Student: An aspartate stands out on the target's last strand, a charge set between a phenylalanine and an isoleucine. It belongs to a DUF2262 domain-containing protein from Capnocytophaga, and the binder is a 69-residue minibinder.

Target sequence: MKTITSNDLKNNQATILFNENPLTLVLEPDGEPLENTLKLTNSLIPRLNEMDGKAKKYLAKECLDTYNNKIRGEDKARLDLHSFENQLVLDEISFVGDDFMLFFYKGILEDFTWMASSSDGENFDEFDILT

Starting binder: MERLIHFPNITQELASLFISFLRRKLAEEGKVTKEEILDFMEENGAPRSAYKEFIVLLEYEKRRYRKKQ

In silico complex, binder last:
């Protein structure tokens, strides 16, 4: 697993491959030294598969009913939790300060972004559906 | 509408004003500072507990700005 250093960043960003897709890592120090945000980033990278799974489960739990009942309309098939999770593709993580991270997902619907955020590095506690 | 979710600490109207502010700052300066976010919140009476919701909006708008190219 590669450690990201300040020299690997361009405009506080780096791109890695995750599950054969590009994943953009964005660092926003938010008043902290960049080193603190790098530490947060590097602590996450070895756990990326675990955290990706947690985020998808969280998004499905929070968003499935809204998708099925309000967003999809009558022309698109209903999903269950498993199929909702399986259609999400992680494409960006923003690391903010020393403790806050946002996972951005594409999939399910064209032009939609599904966001889950964590304030403790372990559990996702906020979500957003963005168009 | 660009957002479909509930913000527990900010109104949809305030979120829209902030998004407009962000788009201007990103277009003109390419960045938004923490102090500018805090100033916006104070000017609009937003509680400090809403700060992370403003950060969510910022990070999304930065993402949109990058992907428009």
């Amino acid at each position: 697993m590669k450690t990201i250093t300040s020299n690997d960043l361009k405009n506080n960003q780096a791109t890695i491959l995750f599950n054969e897709n590009p994943l953009t890592l964005v660092l926003e120090p938010d008043g902290e030294p960049l080193e603190n945000t790098l530490k947060l980033t590097n602590s996450l990278i070895p756990r990326l598969n675990e955290m990706d799974g947690k985020a998808k489960k969280y998004l499905a739990k929070e968003c499935l009913d809204t998708y099925n009942n309000k967003i999809r309309g009558e022309d698109k098939a209903r999903l269950d939790l498993h199929s909702f999770e399986n259609q999400l593709v992680l494409d960006e993580i923003s690391f903010v300060g020393d403790d806050f991270m946002l996972f951005f997902y594409k999939g399910i619907l064209e032009d939609f972004t599904w966001m889950a955020s964590s304030s403790d590095g372990e559990n996702f506690d906020e979500f957003d559906i963005l168009t | 509408m660009e957002r479909l979710i509930h913000f527990p600490n900010i109104t949809q109207e305030l979120a829209s004003l902030f998004i407009s502010f962000l788009r201007r700052k990103l277009a003109e300066e390419g960045k938004v500072t923490k102090e500018e976010i805090l100033d916006f919140m104070e000017e609009n009476g937003a509680p400090r507990s809403a700060y992370k919701e403003f950060i969510v909006l910022l990070e999304y708008e930065k993402r949109r700005y990058r992907k428009k190219q």

How do they meet?

Tutor: Every structure and outcome here is computed, and none is measured in an assay. Your aspartate is target Asp128, and the binder's first strand runs alongside the strand that carries it. The binder's third helix lies across the target's sheet, over Val96, Phe100, Leu102, Phe104 and Met115, a hydrophobic patch with an acidic rim.

Student: Binder Arg3, on the first strand, forms a salt bridge with target Asp128 and rests against Leu130. Is R3H a help, a hindrance, or neither?

Tutor: A predicted hindrance. His3 finds no steady partner, the pose shifts, and binder Lys52 and Tyr60 lose contacts too. Histidine, shorter and mostly neutral, probably cannot replace the salt bridge.

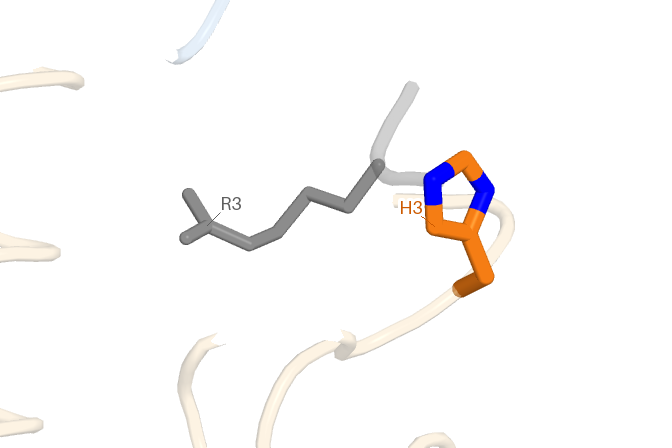
R3H, with the old binder laid onto the new pose, the old side chain gray and the new orange; target residues, blue in close-ups, are too distant to appear here. These views use one predicted model apiece and draw its polar contacts as dashes; the text follows the consensus of the predictions, so the two can differ.

Student: Binder Tyr60, on the third helix, touches target Phe104, Thr113 and Leu130 and hydrogen-bonds to the Thr131 backbone. What happens if we go with Y60R?

Tutor: Predicted binding gets weaker. The binder can no longer be placed reliably, perhaps because a charge suits this largely nonpolar spot poorly.

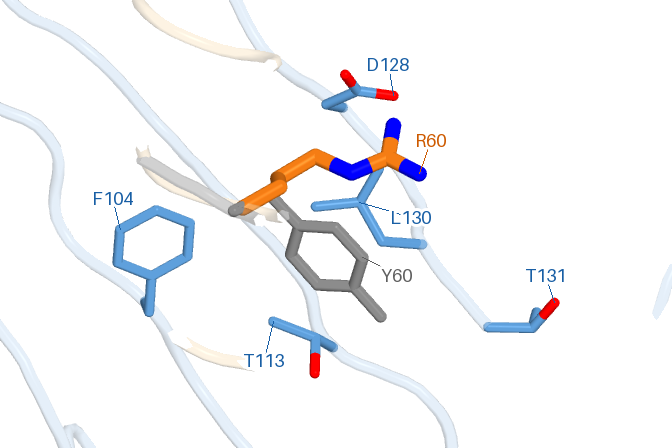
Y60R laid onto the earlier pose, near target Phe104, Thr113 and Leu130.

Student: Binder Glu2 grazes the end of the target's last strand, while the binder's helical Lys34 and Tyr51 touch target Asp30, the tyrosine with a hydrogen bond. How does E2W/K34P/Y51F affect recognition?

Tutor: Predicted recognition suffers greatly, and no dependable pose emerges. Proline may disturb the second helix, and phenylalanine lacks the bonding hydroxyl, but no single replacement can be blamed.

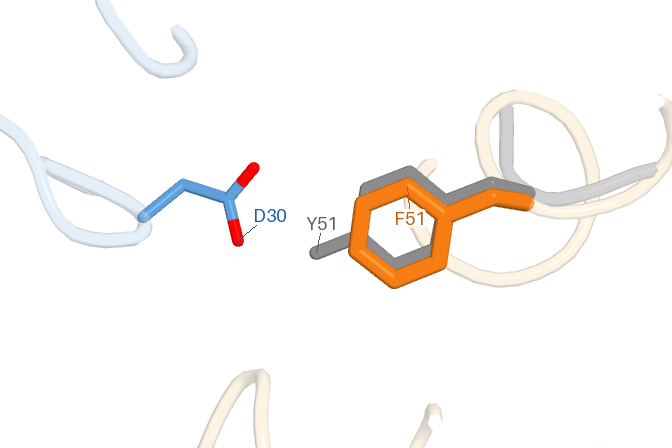
Y51F laid onto the earlier pose, beside target Asp30.

Student: Binder Val56, on the third helix, sits against target Phe100, Leu102 and Met115. How should V56T rank against the running best?

Tutor: Below it in predicted binding. The binder adopts a different pose, with Thr56 just brushing target Leu102 and Phe104. Threonine is about valine's size, so its hydroxyl is the likely problem on this oily surface.

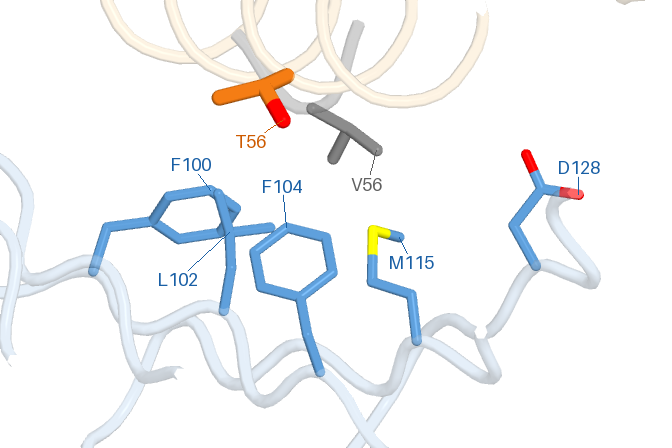
V56T with target Phe100, Leu102, Phe104 and Met115.

Student: Binder Glu59, in the same helix, hydrogen-bonds to target Ser94 and touches Val96 and Leu102, close to the like-charged Glu28. What's the verdict on changing it along with binder Glu2 and Tyr60, in E2K/E59K/Y60R?

Tutor: Unfavorable: weaker computed binding, with an uncertain pose. Y60R is a setback by itself, so this step says little about either lysine.

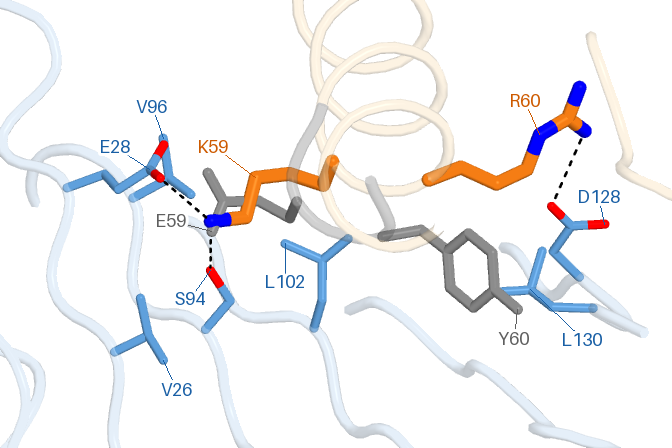
E59K/Y60R with target Glu28, Ser94, Asp128 and Leu130.

Student: Binder Leu4 touches target Ile71 and pairs its backbone with Ile129. On the binder's third helix, Arg63 forms salt bridges with target Asp91 and Glu92, and Arg64 skims target Thr131. How does L4I/R63E/R64H alter the interaction?

Tutor: The modelled interaction is greatly diminished, with no trustworthy pose. Putting glutamate beside two target acids is a plausible cause, though the step doesn't isolate it.

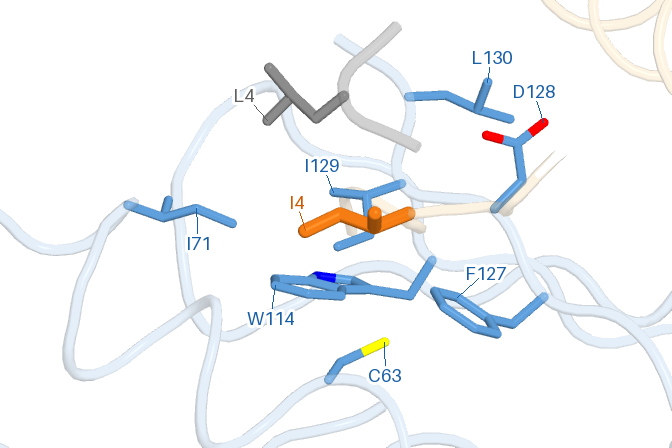
L4I laid onto the earlier pose, near target Ile71, Trp114 and Ile129.

Student: Binder Lys52, on the third helix, lies against target Phe100 and hydrogen-bonds to Ser119. Does K52F help, hinder, or do neither?

Tutor: It hinders predicted binding badly, leaving the placement unresolved. Lysine offers a nonpolar stem and a charged tip, which may suit this edge near target Asp99 better than a bulky ring.

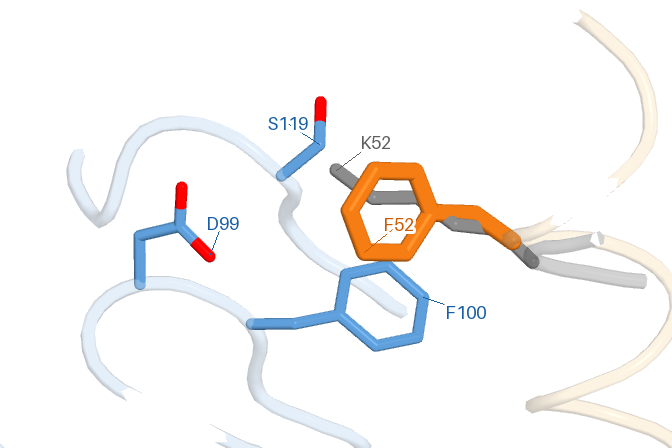
K52F with target Asp99, Phe100 and Ser119.

Student: Binder Phe7, in the loop after the first strand, hardly reaches target Asp128. What happens with F7Y?

Tutor: Predicted binding improves, and this variant replaces the starting design as the running best. Tyr7 settles against target Asp128 and hydrogen-bonds to it. The added hydroxyl seems to give the carboxylate a donor that the bare ring lacks.

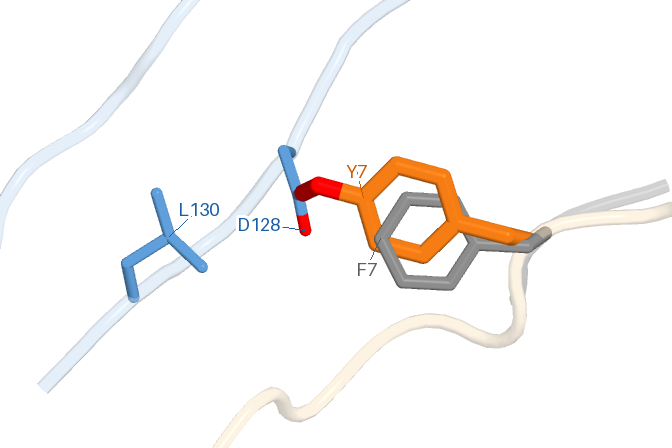
F7Y with target Asp128 and Leu130.

Student: In that design, binder Tyr60 touches target Thr113 and Leu130. Could you help me understand the effect of Y60F on recognition?

Tutor: Recognition is predicted to improve, so Y60F is carried forward. Phe60 keeps both contacts and adds target Phe104, Met115 and Asp128, while binder Arg63 reaches target Thr113. With no hydroxyl to accommodate, the ring probably fits the hydrophobic patch more closely.

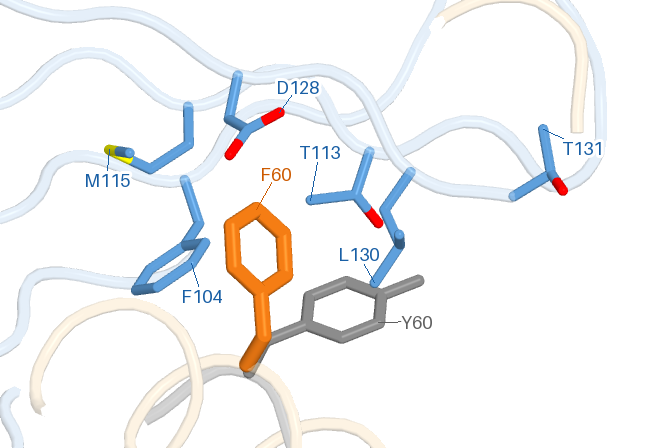
Y60F with target Phe104, Thr113, Met115 and Leu130.

Student: Binder Met1 touches target Leu130, binder Leu4 now only grazes target Asp128, and binder Val56 still meets target Phe100, Leu102 and Met115. Where does M1E/L4F/V56A rank?

Tutor: Far above the running best in predicted binding, so all three are kept. Phe4 lies against target Thr66, Ile71, Ile129 and Thr131, with a backbone hydrogen bond to Ile129. Glu1 still touches target Leu130, and Ala56 keeps only target Phe100. Binder Arg3 gains a salt bridge to target Asp128, and binder His6 a backbone bond to target Phe127, although binder Lys52 and Arg63 give up some contact. The larger ring may anchor the paired strands, but the credit belongs to the combination.

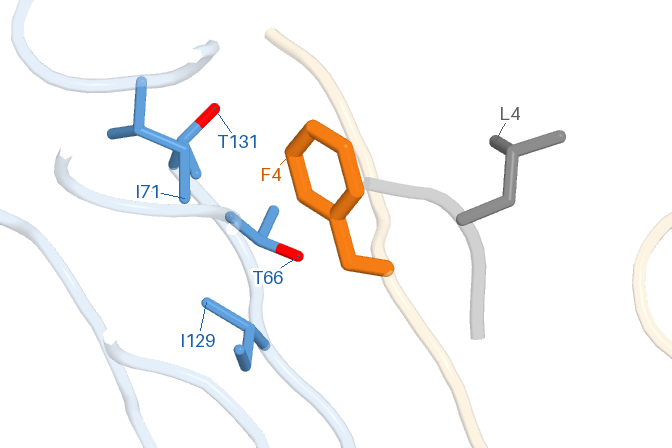
L4F with target Thr66, Ile71, Ile129 and Thr131.

Student: Binder Phe60 sits among target Phe104, Thr113, Met115, Asp128 and Leu130. What's the binding verdict on F60R?

Tutor: Unfavorable: much weaker in the prediction. Arg60 forms a salt bridge with target Asp128 and keeps Leu130, but leaves the rest, and binder Glu2 loses its backbone bonds to target Thr131. The new charge pair apparently cannot repay the lost aromatic packing.

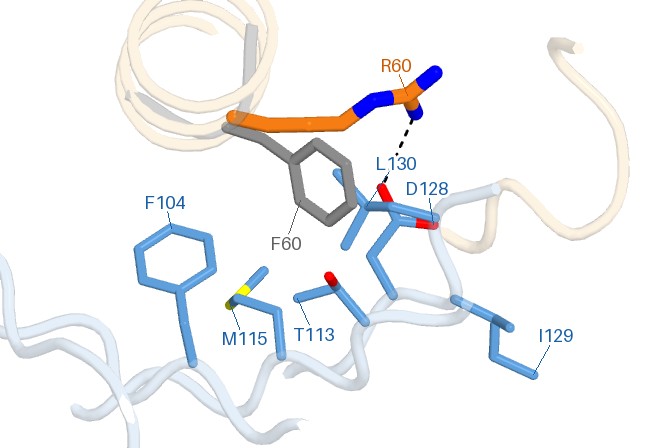
F60R with target Phe104, Met115, Asp128 and Leu130.

Student: Binder Glu59 still bonds to target Ser94 and touches Glu28, Val96 and Leu102. How does E59I alter the interaction?

Tutor: It leaves the computed interaction about the same, so Glu59 stays. Ile59 touches target Glu28, Val96, Leu102 and Phe104, while binder Ile55 loses target Phe100. Relief from charge repulsion and new nonpolar contact may offset that loss and the missing hydrogen bond.

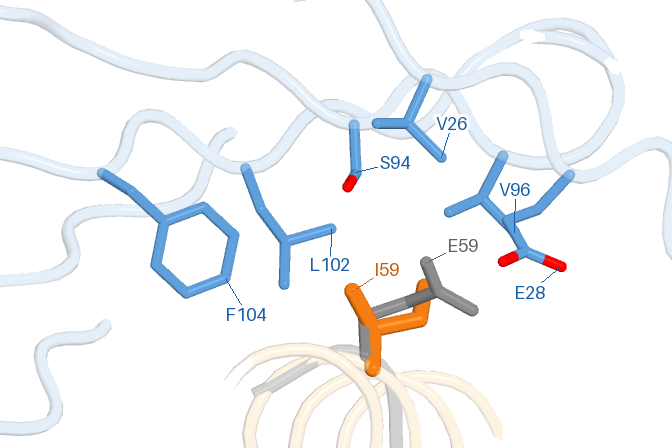
E59I with target Glu28, Ser94, Val96, Leu102 and Phe104.

Student: Binder Glu1 touches target Leu130, binder His6 pairs with target Phe127, and binder Lys34 bonds to the backbone of target Asp30. Is E1Y/H6R/K34H a help, a hindrance, or neither?

Tutor: A large predicted hindrance. Tyr1 moves to target Phe112 and Thr131, Arg6 adds a salt bridge to target Glu62, and His34 bonds to target Asp30. However, binder Glu2 and Phe4 both lose target Thr131. Loosening that end of the strand may outweigh the gains, whichever replacement causes it.

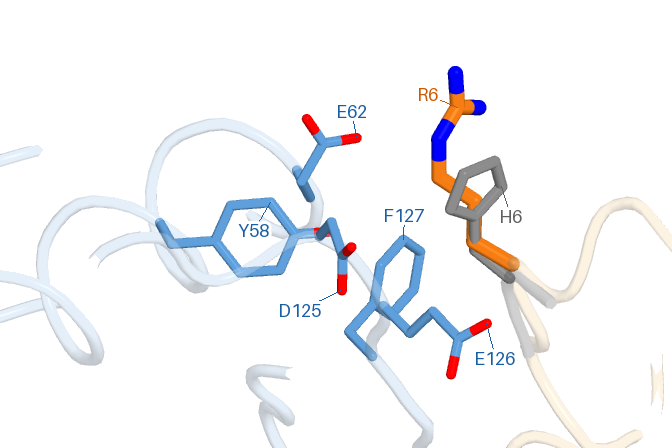
H6R with target Tyr58, Glu62 and Phe127.

Student: Binder Tyr7 bonds to target Asp128 and touches Met115 and Glu126, binder Ala56 meets target Phe100, and binder Phe60 covers the patch around target Phe104. What does Y7F/A56T/F60Y do to recognition?

Tutor: Modelled recognition suffers greatly. In a different pose, Phe7 has no lasting contact, Thr56 skims target Phe104, and Tyr60 moves to target Glu28, Ser94 and Val96. This step reverses two earlier gains and installs a threonine that fared poorly before, so all three may contribute.

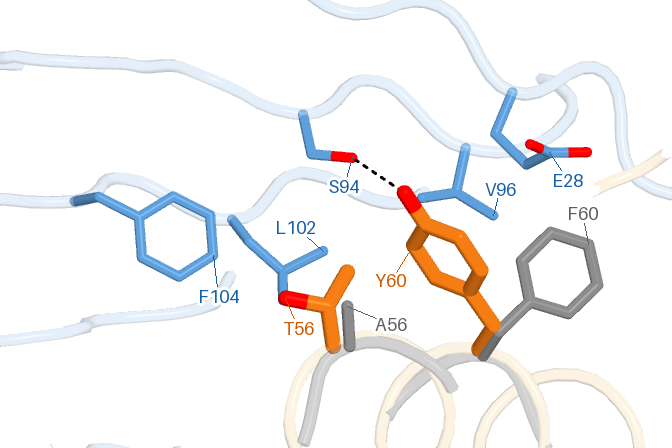
F60Y/A56T, with the old binder laid onto the new pose, near target Glu28, Ser94, Val96 and Phe104.

Student: Binder Arg63 pairs with target Asp91 and Glu92, touches Phe104 and hydrogen-bonds to Thr113. How should R63K be ranked?

Tutor: About level with the running best in predicted binding, so Arg63 stays. Lys63 keeps both salt bridges and rests on target Phe104 and Thr113. A positive charge on a long stem seems to be what matters.

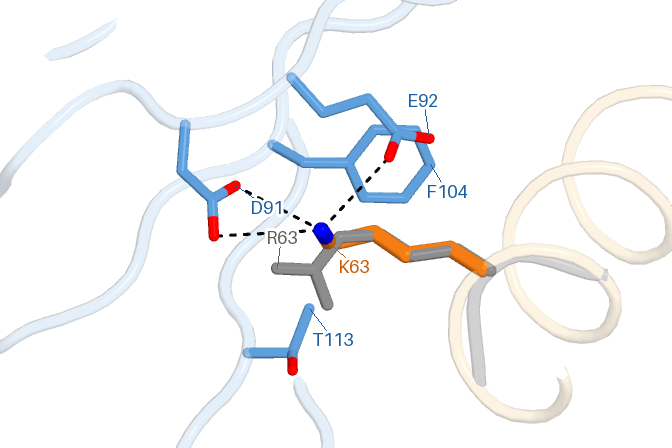
R63K with target Asp91, Glu92, Phe104 and Thr113.

Student: Binder Pro8, in the loop, leans on target Glu126. What's the verdict on P8Y?

Tutor: Unfavorable: binding is expected to be far weaker. Tyr8 makes no stable contact, binder Arg3 loses target Asp128, and binder Glu1 loses target Leu130, though binder Phe4 gains target Phe112. Proline's rigidity may hold the loop in a shape that positions the strand.

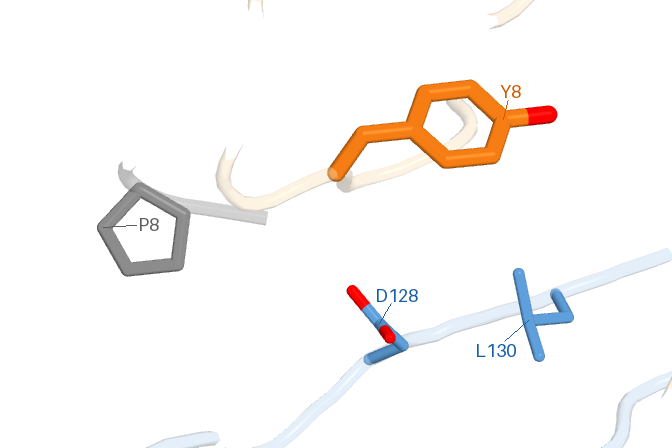
P8Y, with the old binder laid onto the new pose, near target Asp128 and Leu130.

Student: Binder Glu53, on the third helix, lies near another negative charge, target Glu126. How does E53K alter the interaction?

Tutor: The predicted interaction is sharply diminished. Lys53 forms a salt bridge with target Asp128, but binder Arg3 no longer packs against that residue, and binder Glu1 and Glu2 lose contacts. The lysine may compete for an aspartate that the strand already uses.

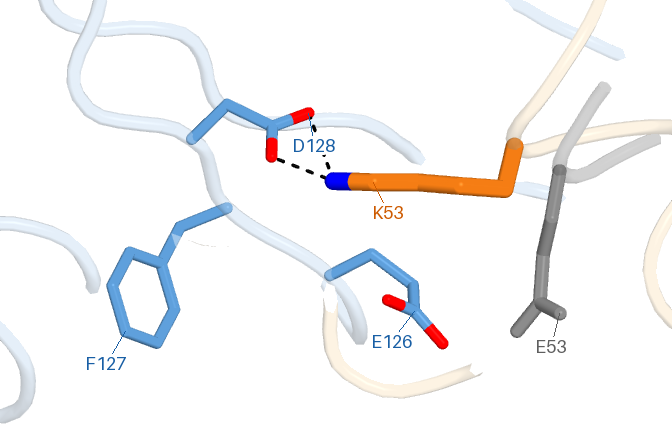
E53K with target Glu126, Phe127 and Asp128.

Student: Binder Phe4 sits among target Thr66, Ile71, Ile129 and Thr131, binder Ile5 touches target Asp128, and binder Phe60 lies on the hydrophobic patch. What happens if we go with F4A/I5V/F60R?

Tutor: Computed binding gets much weaker. Ala4 touches only target Ile129, Val5 scarcely reaches target Asp128, and Arg60 pairs with that aspartate. Binder Glu2 again loses its backbone bonds. F60R alone is very costly, so the share due to the smaller strand residues is unclear.

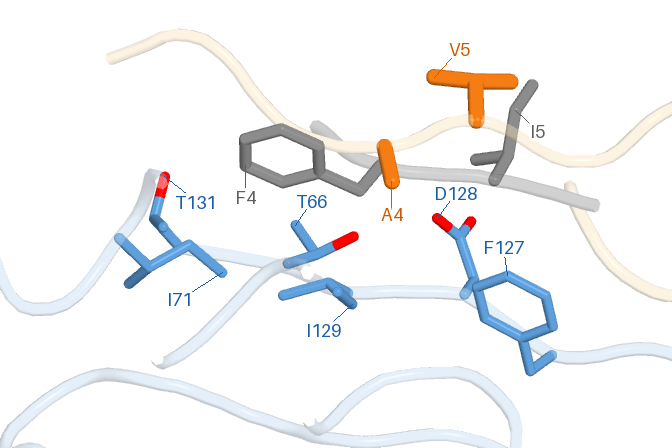
F4A/I5V with target Thr66, Ile71, Asp128 and Ile129.

Student: Which design comes out best overall?

Tutor: The one carrying M1E/L4F/F7Y/V56A/Y60F. It is predicted to bind far better than the start, and its interface is modelled with confidence.

Final binder: EERFIHYPNITQELASLFISFLRRKLAEEGKVTKEEILDFMEENGAPRSAYKEFIALLEFEKRRYRKKQ

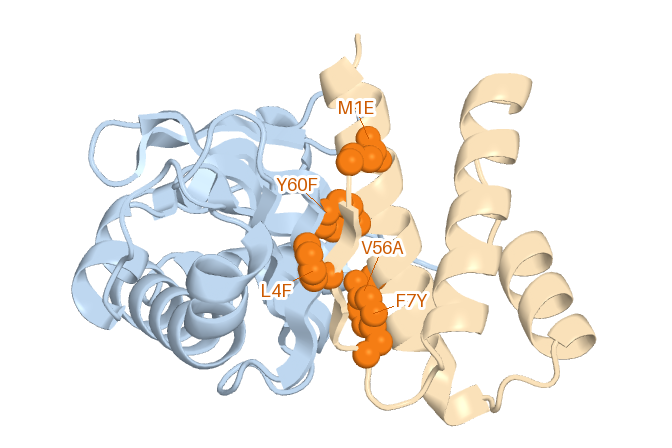
The whole final complex, with the target pale blue, the binder pale orange and side chains that differ from the start as orange spheres.

Student: So what does this target want from a binder?

Tutor: The predictions favor a strand paired with the target's last strand, plus a helix across its sheet. On the strand, binder Glu2, Phe4 and His6 supply the backbone bonds, and the Phe4 ring reaches target Ile71, although its benefit appears only alongside other replacements. Target Asp128 is well served by a positive charge at binder position 3 and a tyrosine hydroxyl at 7, followed by proline at 8.

On the binder's helix, they favor phenylalanine at 60, a small nonpolar residue at 56, lysine at 52, and arginine or lysine at 63 facing target Asp91 and Glu92. Position 59 accepts glutamate or isoleucine.

They argue against histidine at binder position 3, tyrosine at 8, phenylalanine at 52, lysine at 53, threonine at 56 and arginine at 60. Here, a new salt bridge is a poor trade in the predictions when it comes with lost strand pairing or hydrophobic packing.